A lysine on one of the target's loops offers a binder two things: a positive charge at its tip and a hydrocarbon stem to lie against. The target was a bacterial Cache 3/Cache 2 fusion domain-containing protein, and the binder was a nanobody. All structures and binding effects described here were computed, not measured in a laboratory.

Target sequence: MAALKAKTAKLGAPRIEGTEAVAGKDVPALYFGTTKMNNNFDLVDEVVKENGGTATLFVKAGDEYVRVATNVKKADGSRAIGTILDPNGPAIAMIRKGDAYYGDATILDKPYVTGYDPIRDASGGVIGIYYVGYLKG

Starting nanobody: QVQLVESGGGLVQPGGSLRLSCAASGFTLRYSDMYWVRQAPGKGPEWLSHMISLSGSTKYTDSVKGRFTISRDNAKNTLYLQMNSLKPDDTAVYYCVADRFDDGGFAYWGQGTQVTVSS

Predicted complex (target, then binder):
């Protein structure tokens, strides 16, 4: 989490400006400073190369959160973008309160740590989510 | 706890039909990309069908296109594979697979159900 947030902070303040299509769906365009993050995988891939695990950025689109940048691949090998955070899961309930969600999980009989943290604009409004996941040692 | 449980397999004659079910629990199936995969003895896995989570759009491998149909019932949190015009070459263990994007995109596999097509 710290590495993902530090790299985005170097680009500038988070904000929404306009829209961009992600996997055929128009969603708000997420910027850090002047850098647009929708369909931009350079930063998430760098975080994962340096730290391992997975990294994802979500954008708030109405009451939903859409994956717009990730190192995660679908089973067909394409990027897992244009997908929505499960509205019935525990993470979205915390994010809607403006709180981070950190959960230990057993995935394929191995222990994992997952983290979801709100992205806030200058007004303090939640505009997206930082996500990380890694195998516990 | 995430689980996928396949059912509906069995012995069927060539030209017959079967409907496989995959009951999902511990997550909402609608928000996952879903797949049917089969593995025949001594062969690698064959990815048969893919359902895109939100659009519900479907894709099929050529060997099953026109004979097999993937579908889902979101109210029952269940995925289906309708298999028609079955051939001996369709004999395999059939698996349901889910891409769980909320868990960093790890694929979850069911236990499989055996389908045997024999005269």

Residues are numbered sequentially along each chain, not by an antibody scheme. In the starting model, that lysine, target K74, met binder D33, D99 and F101. The binder's CDR1 also reached target D86 and P87, while CDR3 extended across target R67, I107 and Y131. Each design was built on, and compared with, the best one so far, called the working design.

## Design 1: Y31R

Y31R, in CDR1, was predicted to destabilize the complex. The tyrosine had rested against target D86 and P87, whereas the arginine variant could not be placed reliably. Arginine might seem a natural partner for aspartate, but aromatic rings sit well against proline, and that fit may have mattered more. The starting nanobody remained the working design.

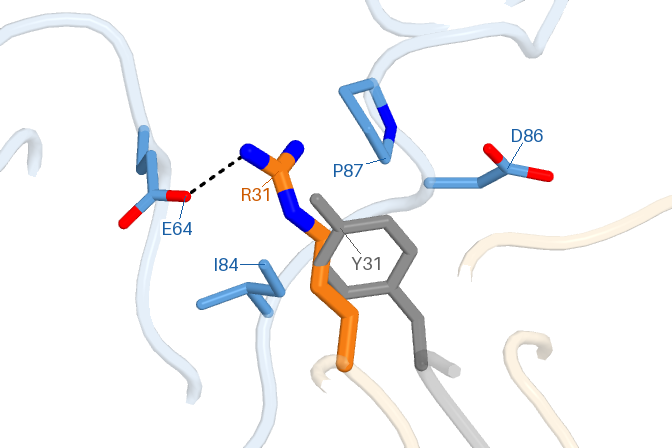
Y31R near target I84, D86 and P87, with the old side chain gray, the new one orange and target residues blue. The close-ups each come from a single predicted structure, whose polar contacts are dashed; the description keeps to bonds found in a majority of the models.

## Design 2: D33R

The D33R variant's predicted affinity decreased. In CDR1, D33 had lain against target K74 and formed a salt bridge with it. No dependable binding geometry emerged for the variant, but putting a positive charge beside the lysine plausibly turned attraction into repulsion. D33 was kept.

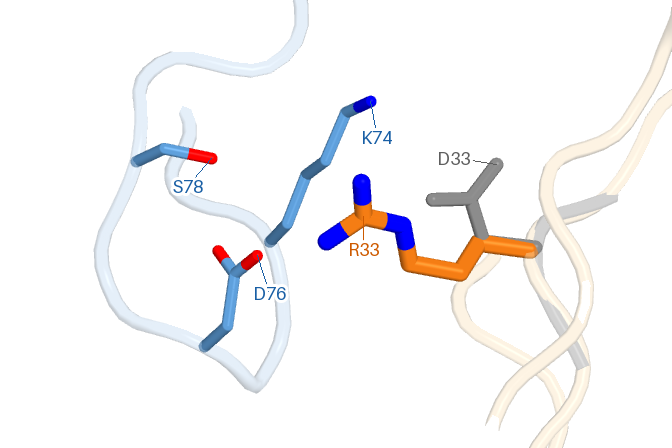
D33R laid onto the earlier design's pose, near target K74, D76 and S78.

## Design 3: R100L/D103N

The CDR3 pair R100L/D103N was expected to leave the binder better able to bind. R100 had no consistent partner, and L100 only grazed target R67. N103 kept the aspartate's contact with target I107 and added a hydrogen bond to Y131. Nearby, binder D102 gained hydrogen bonds to target T54 and Y116, although binder D99 lost its bond to the target A75 backbone.

Removing a positive charge near R67 or a negative one beside the nonpolar I107 could each have helped; the two effects were not separated. Both mutations entered the working design.

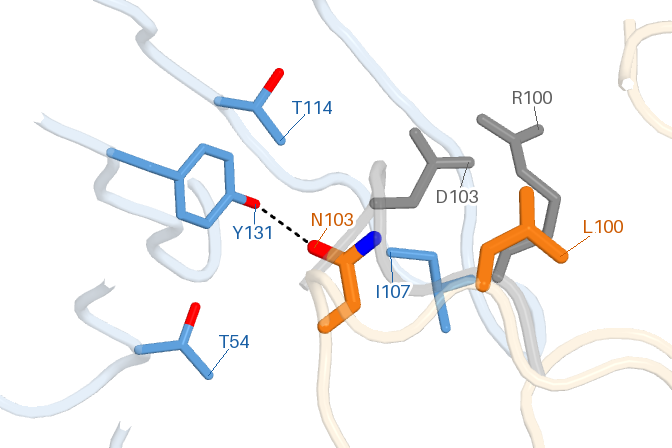
R100L/D103N near target T54, I107, T114 and Y131, with the old binder laid onto the new pose.

## Design 4: I52E

I52E, in CDR2, stabilized the modelled complex. The isoleucine had made no lasting contact, but glutamate reached target K74 and formed a salt bridge. This additional charge pairing apparently outweighed losses at binder D102, including its salt bridge to target R67. E52 was carried forward.

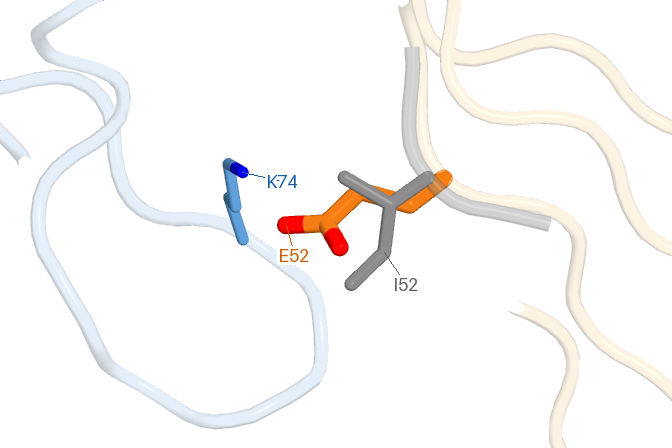
I52E beside target K74.

## Design 5: F27Y

Computed affinity fell with F27Y, in CDR1. Either ring only brushed target D86, so the added hydroxyl brought no new interaction. Binder D102 lost a backbone hydrogen bond to target T54, but the local contacts did not explain the decline. F27 stayed.

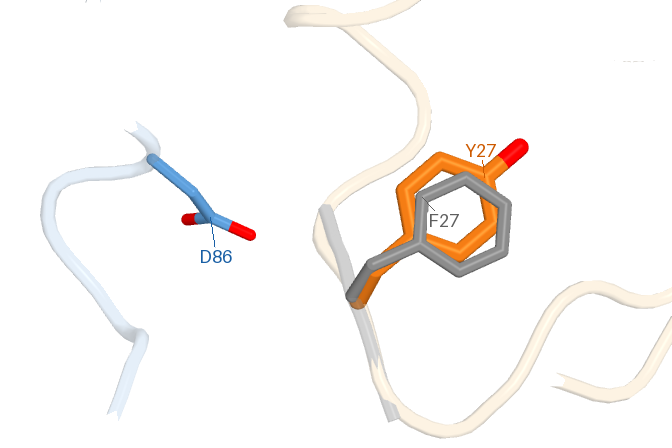
F27Y near target D86.

## Design 6: N103I

N103I, in CDR3, was predicted to improve the binder's hold on the target. The asparagine had by now settled against target I107 and Y112; isoleucine lay against A105 and I107 instead. A branched hydrocarbon probably suited this nonpolar patch better than an amide did. Binder D33 and D99 also gained contact with target K74, though D102 gave up backbone hydrogen bonds. I103 joined the working design.

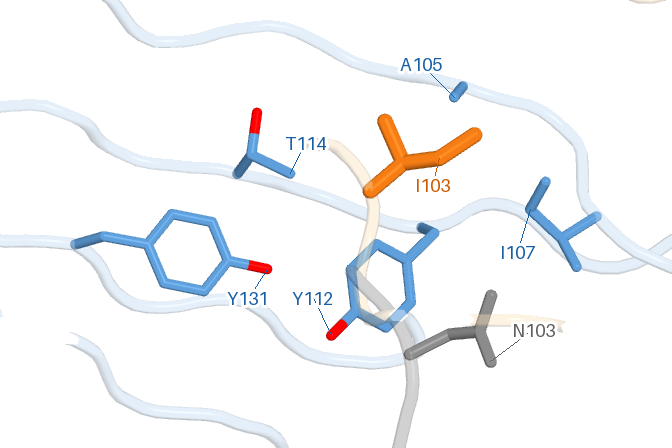
N103I near target A105, I107 and Y112, with the old binder laid onto the new pose.

## Design 7: G104T

G104T, in CDR3, strongly destabilized the predicted complex. The glycine's backbone had hydrogen-bonded to target Y131. Threonine touched target I107 and Y112 but lacked that bond, while binder D102 bonded to Y131 and let go of the target D86 backbone. Glycine permits close approaches and unusual backbone angles, so adding a side chain may have distorted the loop. G104 was retained.

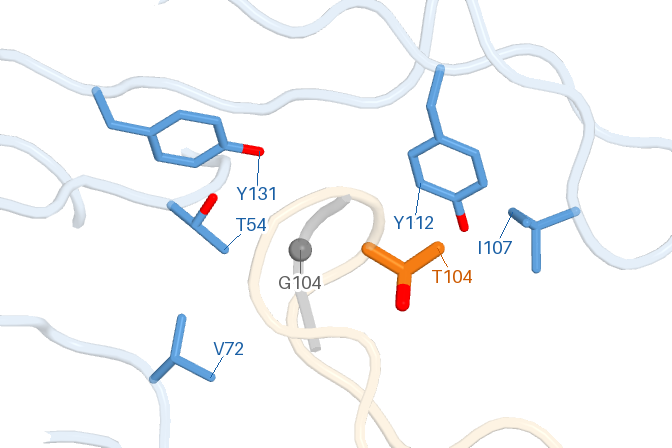
G104T among target V72, I107, Y112 and Y131.

## Design 8: F101Y

The F101Y variant's affinity was expected to drop. In CDR3, F101 nestled against target K74, A80 and T83, with its backbone hydrogen-bonded to R67. Tyrosine preserved the ring contacts but not the hydrogen bond. Its hydroxyl may have been hard to accommodate without shifting the backbone. The working design kept F101.

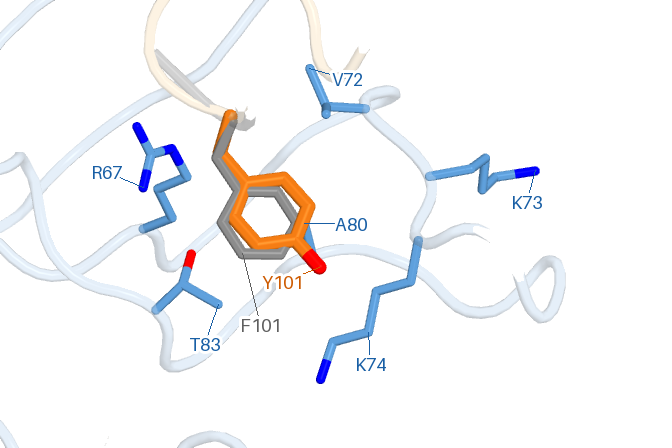
F101Y among target R67, K74, A80 and T83.

## Design 9: L54A

By prediction, L54A in CDR2 left the binder better able to engage the target. Leucine had leaned on target I84, whereas alanine only skimmed G82. Meanwhile, the salt bridge from binder E52 to target K74, which had lapsed, returned. The smaller side chain perhaps let CDR2 settle where that pairing was easier. A54 was adopted.

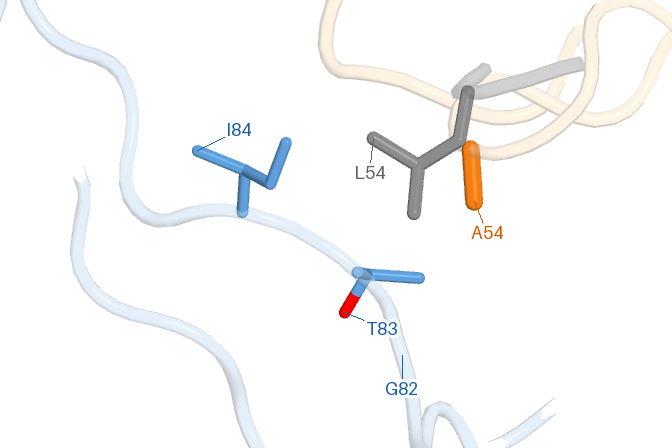
L54A near target G82, T83 and I84.

## Design 10: F101W

F101W was computed to destabilize the complex severely. Tryptophan kept the phenylalanine's contacts with target K74, A80 and T83 and also pressed against R67 and V72. However, the backbone bond to R67 disappeared, as did binder E52's salt bridge and binder D102's hold on target L85 and D86. The larger ring probably pushed its neighbors out of position, and it was not kept.

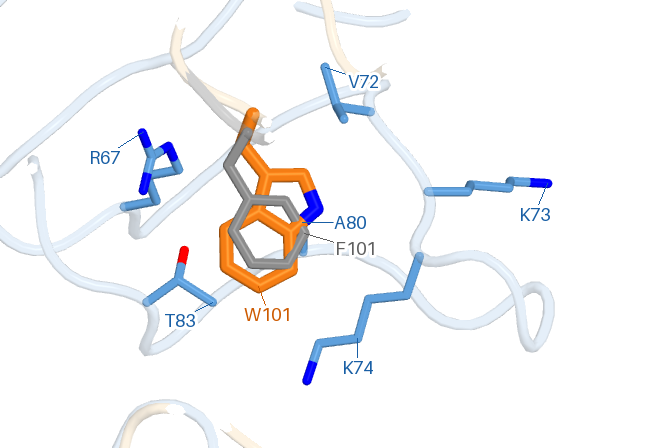
F101W among target R67, V72, K74, A80 and T83.

## Design 11: F101Q

Predicted affinity decreased sharply with F101Q. Glutamine gave up the ring's contacts and made only glancing contact with target R67. Binder Y35 and framework residue W47 also lost their interactions with target A75. Taken with tyrosine and tryptophan, this suggested a pocket suited to a nonpolar ring of phenylalanine's size. F101 again stayed.

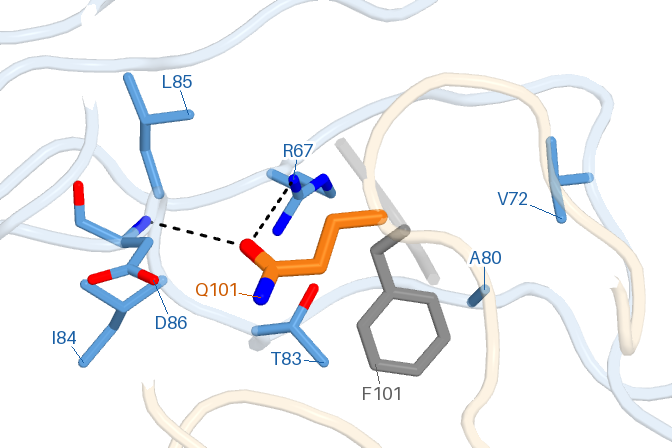
F101Q near target R67, V72, A80 and T83.

## Design 12: G105R

G105R, in CDR3, was expected to leave the binder much less able to bind. The glycine had lightly touched target V72 and K73; arginine found no stable partner, and binder E52's salt bridge to target K74 was lost. A long, positive side chain was probably a poor match for a loop bearing adjacent lysines. G105 was kept.

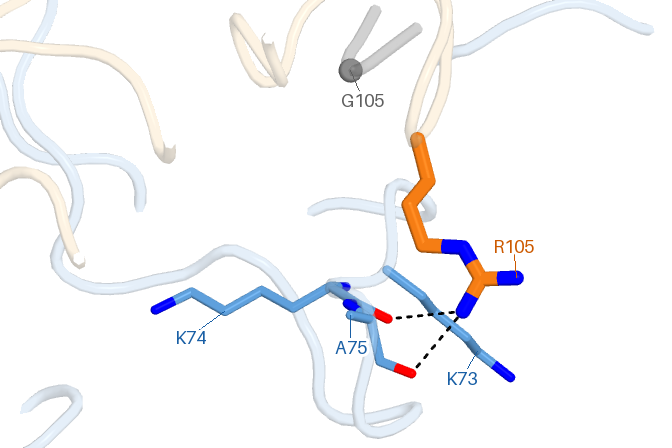
G105R near target K73, K74 and A75, with the old binder laid onto the new pose.

## Design 13: G104W

G104W greatly destabilized the modelled complex. Tryptophan lay against target G53, without the glycine's backbone bond to Y131. Binder E52 and D99 also lost their contacts with target K74, suggesting that the added bulk shifted the wider interface. The working design was unchanged.

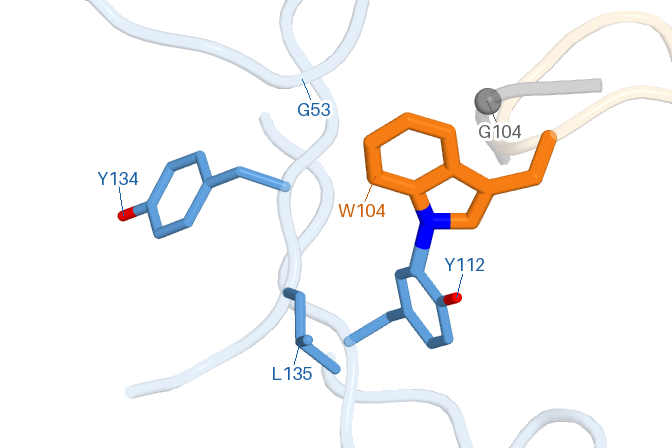
G104W near target G53, Y112, Y134 and L135, with the old binder laid onto the new pose.

## Design 14: G104F

The G104F variant's computed affinity fell steeply. Phenylalanine met target Y112, but this position again lost its backbone bond to Y131. Binder E52's salt bridge and binder F101's bond to target R67 went too. Since small polar and large aromatic replacements all fared poorly, the position probably needed glycine's compactness or flexibility. G104 remained.

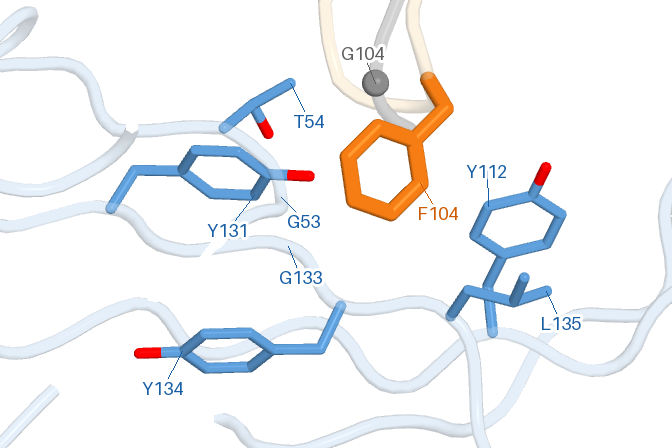
G104F near target T54, Y112, Y131 and L135.

## Design 15: S53D

S53D, in CDR2, was predicted to leave the binder far less able to bind. Serine had grazed target T83, and aspartate grazed T83 and I84 without finding a positive partner. Binder E52's salt bridge and binder Y35's bond to the target A75 backbone were lost. An unpaired charge next to E52 may have unsettled the loop. S53 stayed.

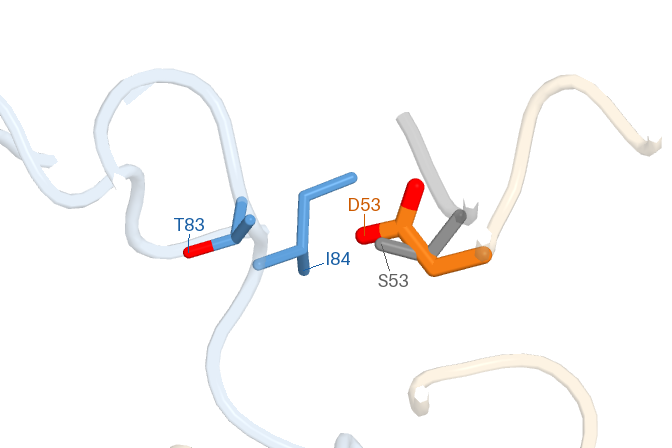
S53D beside target T83 and I84.

## What the predictions favor

The best design overall was Design 9, carrying I52E/L54A/R100L/D103I relative to the start. Its predicted binding was far better than the starting nanobody's, and its interface was modelled with confidence.

Final nanobody: QVQLVESGGGLVQPGGSLRLSCAASGFTLRYSDMYWVRQAPGKGPEWLSHMESASGSTKYTDSVKGRFTISRDNAKNTLYLQMNSLKPDDTAVYYCVADLFDIGGFAYWGQGTQVTVSS

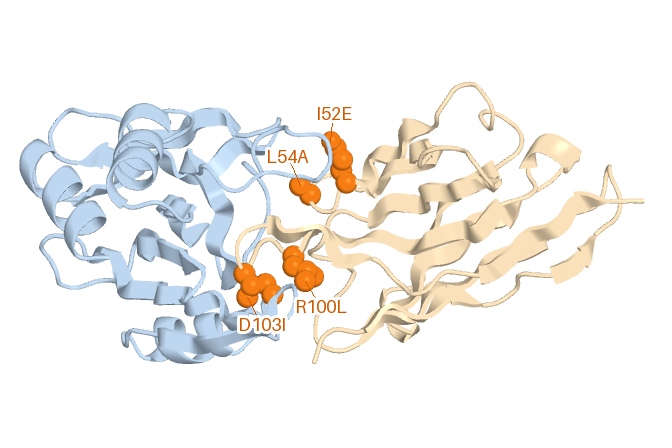
The whole final complex, with the target pale blue, the binder pale orange and side chains that differ from the start as orange spheres.

The predictions favored surrounding target K74 with acidic binder residues: D33 and E52 formed salt bridges, while D99 lay alongside it. They favored phenylalanine at binder 101 against target K74, A80 and T83, isoleucine at 103 against target A105 and I107, and tyrosine at 31 against target D86 and P87. Binder T28, Y35, W47, D102 and F106 completed the interface, though none was mutated.

Elsewhere, small residues were preferred: alanine at binder 54, serine at 53, and glycine at 104 and 105, with the backbone of 104 bonded to target Y131. The changes to avoid were arginine at binder 31, 33 or 105, tyrosine at 27, aspartate at 53, a larger or more polar residue at 101, and a side chain at 104. In these models, extra contact did not pay when it came at the cost of backbone hydrogen bonds or the charge pairing around target K74.